Researcher: The target is the probable GTP-binding protein EngB, from bacteria: MMPAIFVKSVVRLSEMPQSNKAHVAMVGRSNVGKSSLINNLTNQKNLARVSSDPGRTQTINFYEMDKRFFLVDLPGYGYAKASKEKRADFVDMICDYLKETPKLAVALVIIDARIPLSPLDQEMLDWLQVSEIPFVIILNKTDKAKKTELKKAHEVLDRMYPGVRQIEHSMHSGKNRNEILGVISKAISEA

The starting design is a minibinder of 64 residues: MTEEERRRFELRRLFKRMERLLSSDDDGVDEEDFKEIEEEAREFLSFGSLFFFYLFRKLMKKFR

This is the structural model for those sequences.
């Protein structure tokens, strides 16, 4: 069991924790299940809050894992009901964080398995590749996807992003939790 | 090439050019490259590409 505590929420990068610990960032569209993934990875039911209004002002939330690294919850991108300015602010914060964090070990890009190539997810993945930011894909909500949808999601992502690691996840199952934690542990040791 | 495939190719090419310009010193910035990006940007500005807007705003702030 990996001990995890909430450290702080920030609205600017200058407020990030002062530490040399590695970061593992989580990114994804609003409502893709980032908070549920955090709670599943930490085995703590209410460590991360689930918001019913993702269009509100968003923060970067820091969780210290095993006293060894930060699990970093970034704002969701692409909430359709948010104003154009708010959506741009969220993307600015996400991209600035990912480019400026000196010890970013890996980004976990959380994608809904039923919609594996939404335009915004494609833009995020393309930007990560061009920017040379290390990342893996977490296919979330696999319990809600038909088997054919899931197979197609893997095939499409393999074609578009060859060589990029994909890991399935469902909030109703802990099956792939250890695989995700293993990728994190390896990325941190190499950072 | 489909229209979607062409758009993705052009978007990735523009991402690479914008990232290069953002990482260079101001003294080494190629104004011709910036002008070409401005001229090519119309499709993506009207299309609402959020990550394109991010890079474009950074360029505008750096060069304008």
């Amino acid at each position: 069991m990996m001990p995890a505590i909430f450290v702080k929420s920030v609205v600017r990068l200058s407020e990030m924790p002062q530490s040399n610990k590695a970061h593992v960032a989580m990114v994804g569209r609003s409502n893709v299940g980032k908070s549920s993934l955090i709670n599943n990875l930490t085995n703590q039911k209410n460590l991360a809050r689930v918001s019913s209004d993702p269009g509100r002002t968003q923060t970067i939330n820091f969780y210290e894992m095993d006293k060894r690294f930060f699990l970093v919850d970034l704002p969701g991108y692409g909430y359709a009901k948010a104003s154009k300015e708010k959506r741009a602010d969220f993307v600015d914060m996400i991209c600035d964080y990912l480019k400026e964090t000196p010890k970013l070990a890996v980004a976990l890009v959380i994608i809904d398995a039923r919609i594996p190539l939404s335009p915004l997810d494609q833009e995020m993945l393309d930007w990560l590749q061009v920017s040379e930011i290390p990342f893996v894909i977490i296919l979330n909500k696999t319990d809600k996807a038909k088997k054919t949808e899931l197979k197609k999601a893997h095939e499409v992502l393999d074609r578009m992003y060859p060589g990029v690691r994909q890991i399935e996840h469902s909030m109703h199952s802990g099956k792939n939790r250890n695989e995700i934690l293993g990728v994190i542990s390896k990325a941190i040791s190499e950072a | 090439m489909t229209e979607e495939e062409r758009r993705r190719f052009e978007l990735r090419r523009l991402f690479k050019r914008m990232e290069r310009l953002l990482s260079s010193d101001d003294d080494g910035v190629d104004e011709e490259d910036f002008k070409e990006i401005e001229e090519e940007a119309r499709e993506f500005l009207s299309f609402g590409s959020l990550f394109f807007f991010y890079l474009f705003r950074k360029l505008m702030k750096k060069f304008r």

Where does it sit on the target?

Modeller: The structures and the effects on binding all come from computation, and none is measured. The binder lays its first and third helices against a mostly helical site. From helix 1, R8 and R12 form salt bridges with the target's D126, F15 rests against D126, W127 and V130, and E19 pairs with the target's K99. From helix 3, L50, F51 and L55 cover a largely hydrophobic patch that includes the target's V91, L120, M124 and W127, while Y54, R57 and K58 meet its acidic D92 and D96.

Researcher: Take that design as the parent, the best so far, with every replacement made in the binder. What does R8L do?

Modeller: It gives a predicted loss. The parent's arginine pairs with the target's D126 and lies against its M160. The mutant cannot be placed reliably, so its contacts are unknown, but leucine has no charge to offer the aspartate, which is a plausible cause.

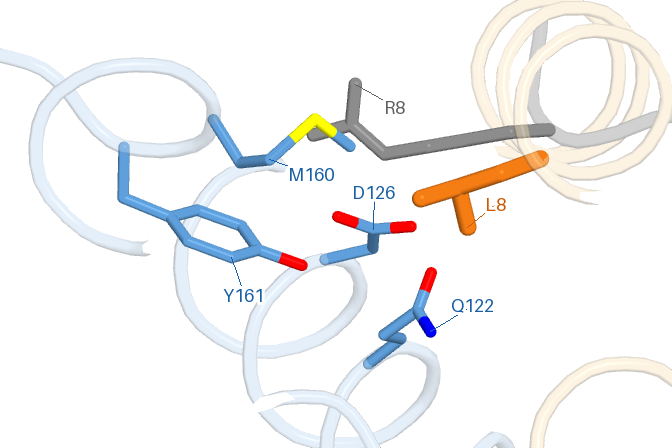
R8L, with the old side chain in gray, the new one in orange and target residues Q122, D126, M160 and Y161 in blue. These views use one predicted model apiece and draw its polar contacts as dashes; only those that persist from model to model count as bonds in the text.

Researcher: And E4A, nearer the start of helix 1?

Modeller: Predicted binding is about the same. The glutamate only grazes the target's Q122, and alanine makes no lasting contact, so there seems to be little to lose. The parent keeps E4.

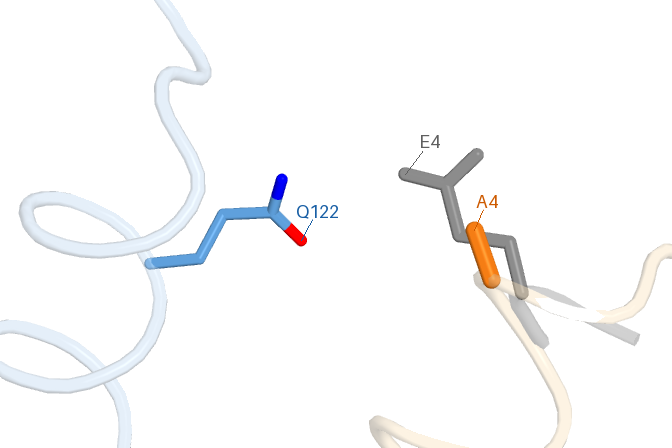
E4A beside the target's Q122.

Researcher: How does R12T fare?

Modeller: The modelled interaction gets weaker. R12 lies against the target's D126, forms a salt bridge with it and hydrogen-bonds to Q129. Threonine merely brushes D126 and V130. It is probably too short to take over those contacts, and it is uncharged, so arginine stays.

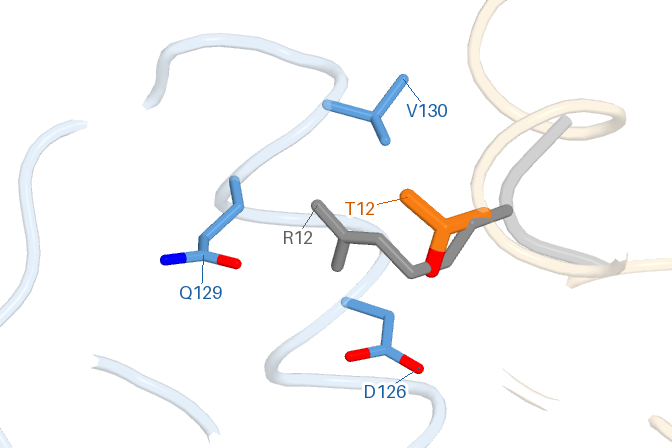
R12T with target residues D126, Q129 and V130.

Researcher: What about reversing a charge with E4K?

Modeller: The prediction hardly moves. The faint touch on the target's Q122 goes, and lysine finds no steady partner. The sign of the charge seems to matter little at this fringe of the interface, and the replacement is not kept.

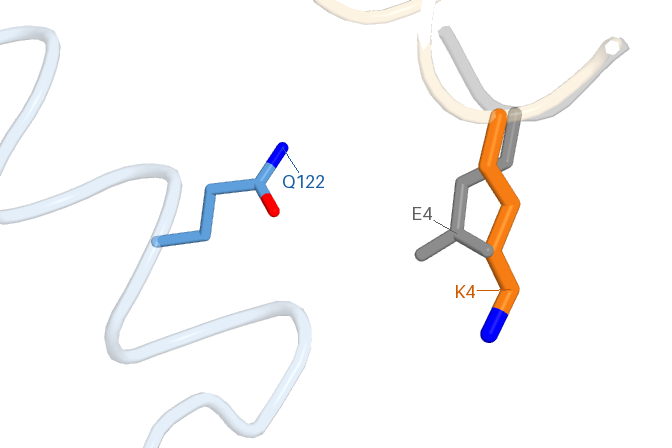
E4K near Q122 of the target.

Researcher: What happens with R12K?

Modeller: By the model, this mutant is about as likely to bind as the parent. Lysine reproduces the packing and salt bridge with the target's D126 and the hydrogen bond to Q129, while the binder's R8 picks up a hydrogen bond to the target's Y161. One long, positive side chain apparently stands in for another. The parent is unchanged.

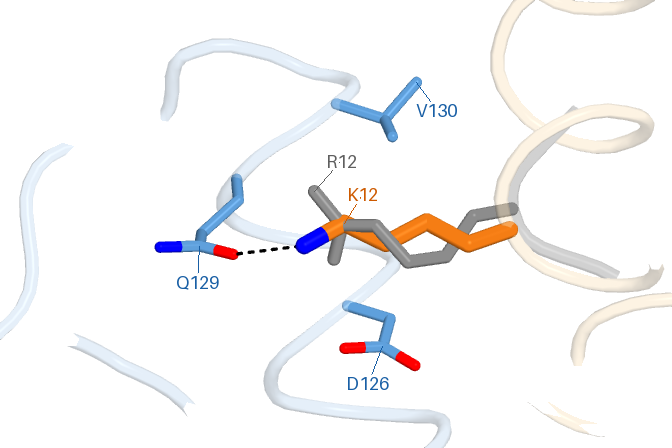
R12K alongside the target's D126, Q129 and V130.

Researcher: Back at position 8, what does R8V give?

Modeller: It is predicted to weaken binding. Valine keeps the contact with the target's M160 but loses the salt bridge to D126, and a new hydrogen bond from the binder's R12 to the M160 backbone does not make up the difference. Together with R8L, this suggests that an aliphatic side chain is a poor substitute for arginine here.

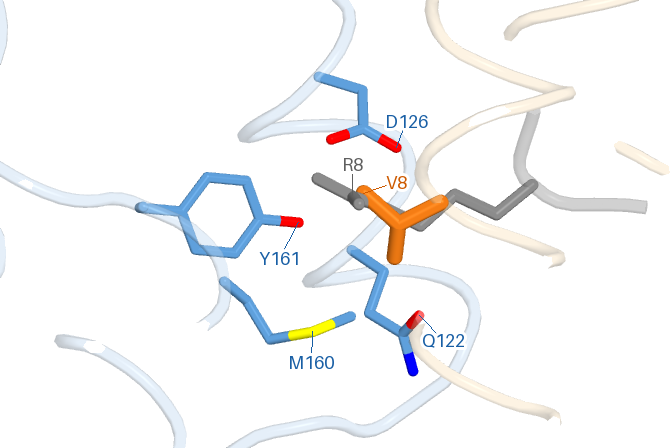
R8V among target residues Q122, D126, M160 and Y161.

Researcher: Over on helix 3, how does Y54D come out?

Modeller: As a large predicted loss. The tyrosine lies across the target's D92, C95 and D96 and hydrogen-bonds to D96. No dependable arrangement emerges for the mutant, so the explanation is an inference: aspartate removes the broad ring and would bring a negative charge close to two acidic residues.

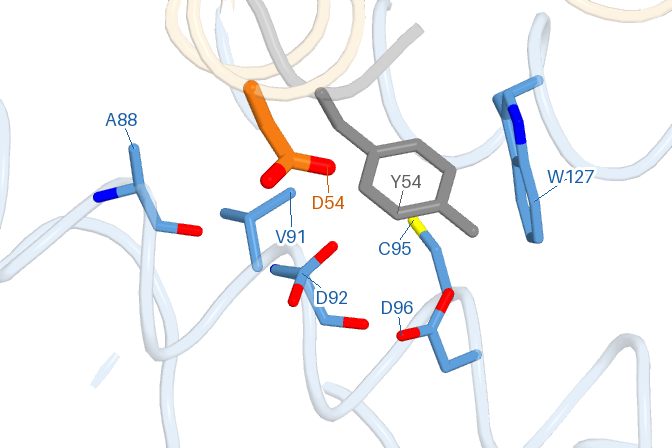
Y54D with nearby target residues, including D92, C95, D96 and W127.

Researcher: And R12D?

Modeller: That mutant is far less likely to bind, by the model. Its placement is too uncertain to read contacts from. Where arginine pairs with the target's D126 and reaches Q129, aspartate would probably be repelled by D126, which could explain why it does more harm than neutral threonine.

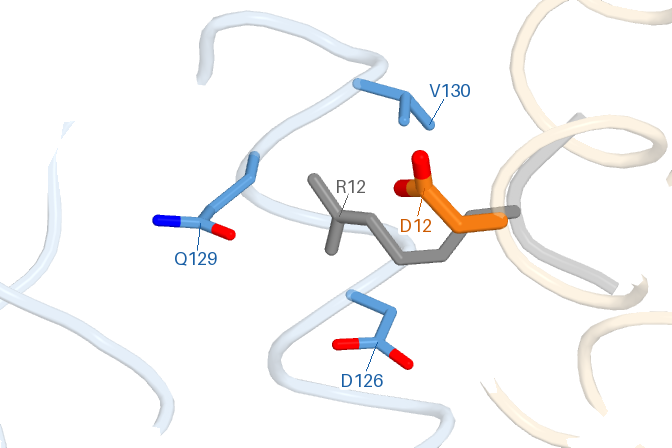
R12D shown with D126, Q129 and V130 of the target.

Researcher: What is the effect of E4Q?

Modeller: There is no appreciable predicted change. Like alanine and lysine, glutamine gives up the glancing contact with the target's Q122 and holds on to nothing else. Position 4 thus tolerates small, polar and oppositely charged side chains. The starting design remains the parent.

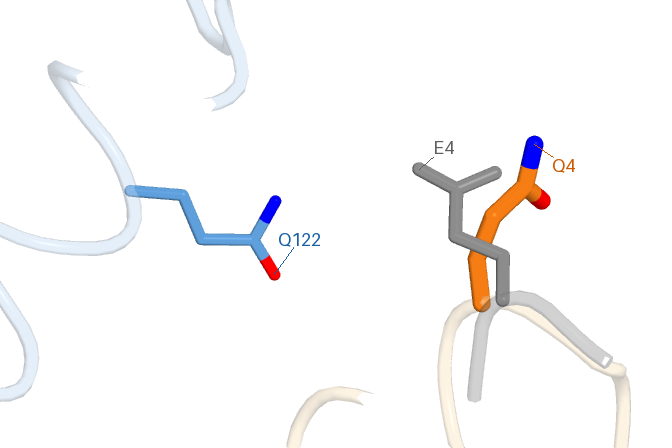
E4Q and the target's Q122.

Researcher: How about F15W, in the middle of helix 1?

Modeller: The modelled interaction stays about as strong. Tryptophan covers the same target residues as phenylalanine: D126, W127 and V130. Elsewhere, the binder's L11 and L50 lose their packing against the target's E123 and R87, respectively, and its E19 loses a hydrogen bond to W127. The larger ring seems to be accommodated without net benefit, and it is not carried forward.

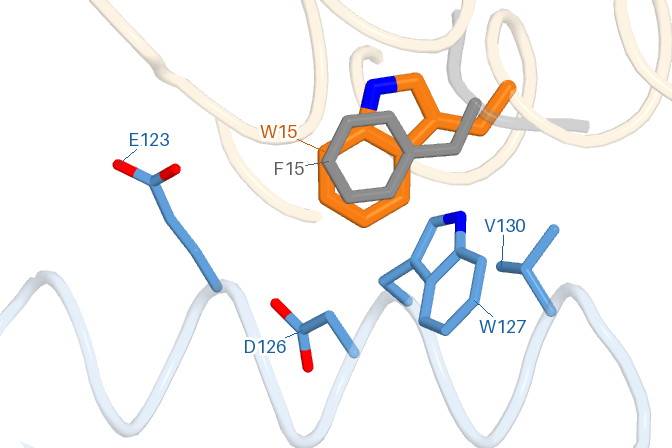
F15W with target residues E123, D126, W127 and V130.

Researcher: What does Y54F do?

Modeller: Predicted binding weakens. Phenylalanine retains the ring but lacks the hydroxyl that hydrogen-bonds to the target's D96. There is no trustworthy structure to show whether the ring stays against D92 and C95. Still, the result suggests that the hydroxyl matters, and the larger loss with aspartate fits an added cost from removing the ring or introducing a negative charge.

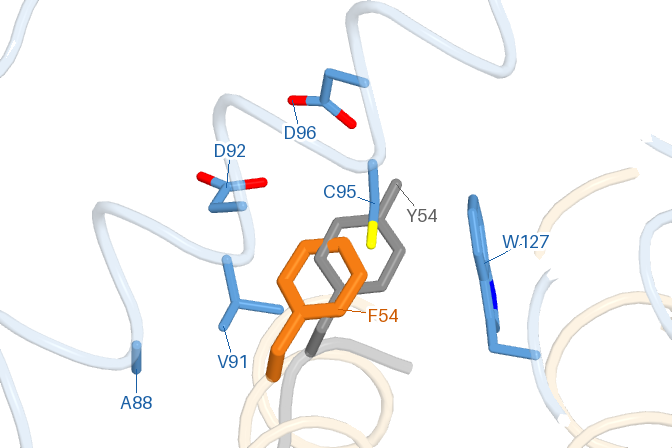
Y54F near target residues including V91, D92, C95 and D96.

Researcher: And L50F?

Modeller: It is roughly neutral in the prediction. Both side chains touch the target's R87 and V91, but phenylalanine trades L120 for A88. The binder's E19 also settles against the target's S131. This looks like an even exchange of packing, and the parent keeps leucine.

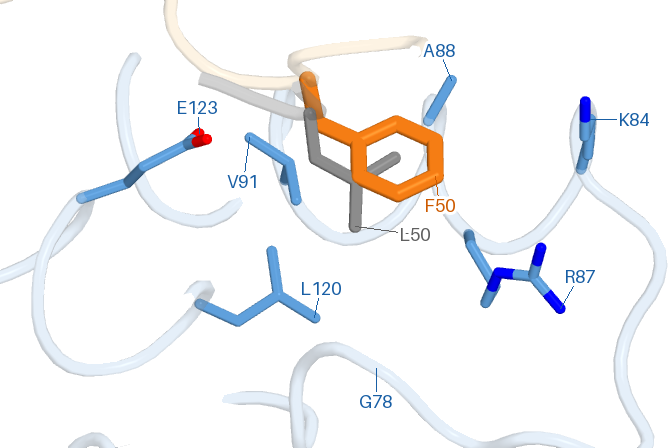
L50F with surrounding target residues, including R87, A88, V91 and L120.

Researcher: What about R12W?

Modeller: The model makes this mutant less likely to bind. Tryptophan leans on the target's V130 and gives up arginine's links to D126 and Q129. The binder also loses L11's contact with the target's E123 and E19's hydrogen bond to W127. Hydrophobic bulk apparently cannot replace the charge pairing at this position.

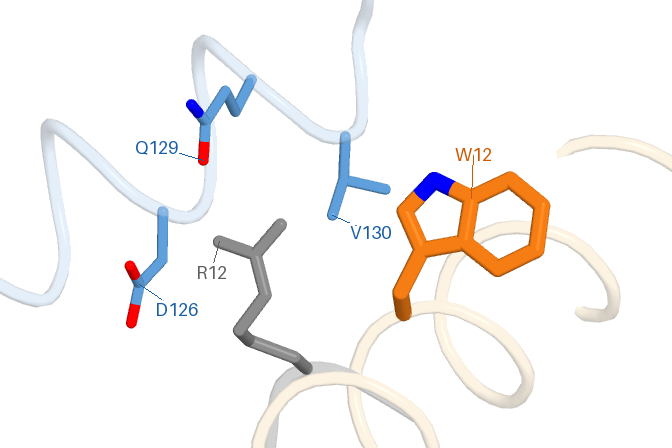
R12W beside the target's D126, Q129 and V130.

Researcher: How does F15M compare with the parent?

Modeller: It brings a predicted gain and becomes the new parent. Methionine stays against the target's W127 and V130 but, in this mutant, no longer touches D126. The binder's E19 now rests on the target's S131 and loses its hydrogen bonds to W127 and S131. A flexible hydrophobic chain may fit this surface better than either aromatic ring, although the contacts alone do not explain the gain.

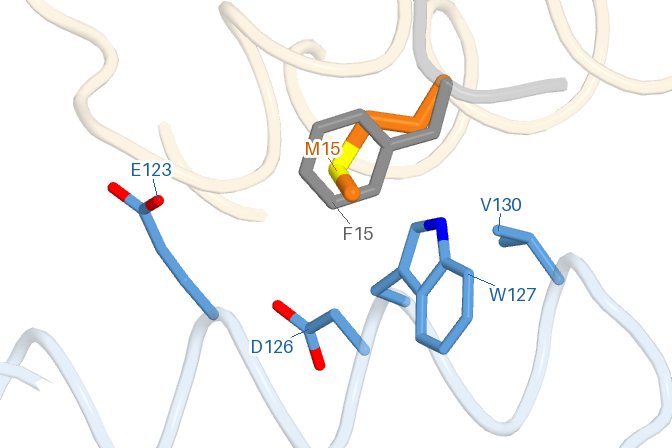
F15M alongside E123, D126, W127 and V130 of the target.

Researcher: With M15 in place, what does F53K do?

Modeller: The modelled interaction gets stronger, making F15M/F53K the parent. Neither phenylalanine nor lysine at position 53 keeps in contact with the target, and the only new contact is between the binder's E19 and the target's V130. Lysine may suit an exposed helix position better, or its charge may complement the acidic site from a distance. Both ideas are conjecture.

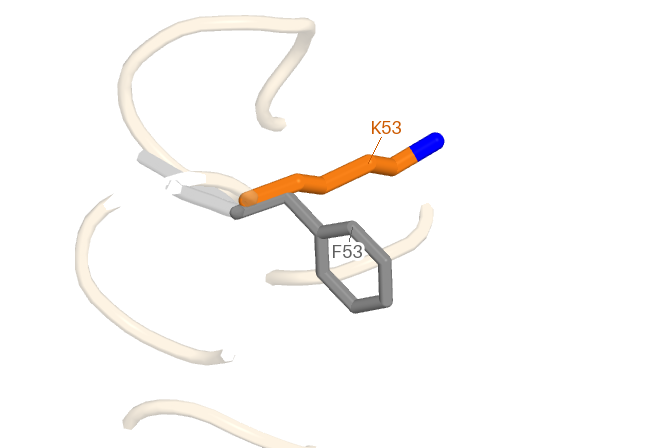
F53K, with no target residue near enough to be drawn.

Researcher: And R12K on this parent?

Modeller: Here it is predicted to strengthen binding, and it is kept. In this parent, R12 only rests against the target's D126, without its earlier salt bridge or hydrogen bond to Q129. Lysine restores both, although the binder's R8 loses contact with the target's M160. That may be why the same replacement is neutral in the starting design, where arginine already makes those interactions.

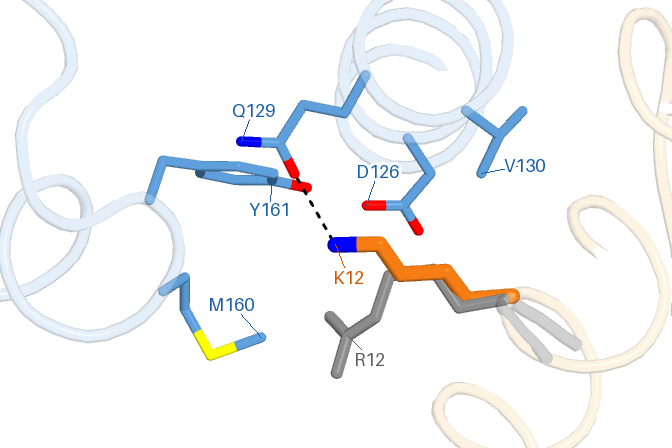
R12K with target residues D126, Q129, V130, M160 and Y161.

Researcher: Which design is best overall?

Modeller: R12K/F15M/F53K, which shows a large predicted gain over the start and has a confidently modelled interface. Its sequence is: MTEEERRRFELKRLMKRMERLLSSDDDGVDEEDFKEIEEEAREFLSFGSLFFKYLFRKLMKKFR

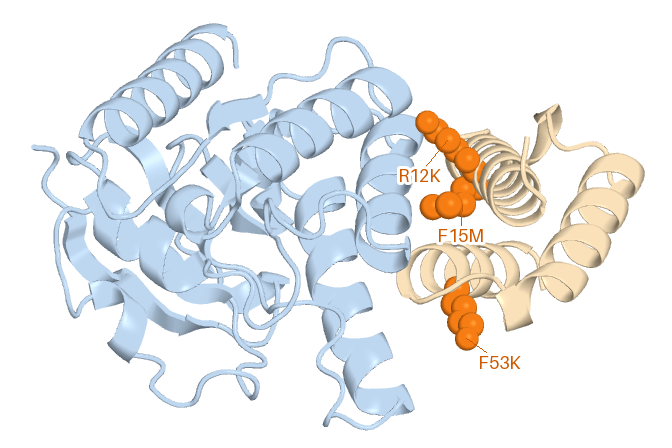
The whole final complex, with the target in pale blue, the binder in pale orange and the side chains that differ from the start as orange spheres.

Researcher: So what does this target want from a binder?

Modeller: The predictions favor a hydrophobic centre bordered by side chains that complement the target's acidic residues. On helix 1, position 12 calls for a long, positive side chain that reaches the target's D126 and Q129, with lysine preferred once M15 and K53 are present. Position 15 does best with methionine against the target's W127. Position 8 favors arginine over leucine or valine, though its salt bridge may not be the whole reason, since in the final design it lies against the target's P119 and Q122 instead.

On helix 3, the predictions favor tyrosine at 54, with its ring on the target and its hydroxyl bonded to the target's D96. The binder's L50, F51 and L55 cover the hydrophobic patch, and phenylalanine is tolerated at 50. Its E19, R57 and K58 pair with the target's K99, D92 and D96, respectively, and the backbone at S49, F51 and F52 hydrogen-bonds to the target's E123. Apart from 50 and 54, these positions are untested, so their importance rests on the modelled structure alone.

Away from the main contacts, position 4 is indifferent to the replacements tried, while 53 favors lysine over phenylalanine. The predictions argue against short or bulky neutral residues at 12, against removing the hydroxyl at 54, and most strongly against aspartate at either position, where it would face the target's own negative charges.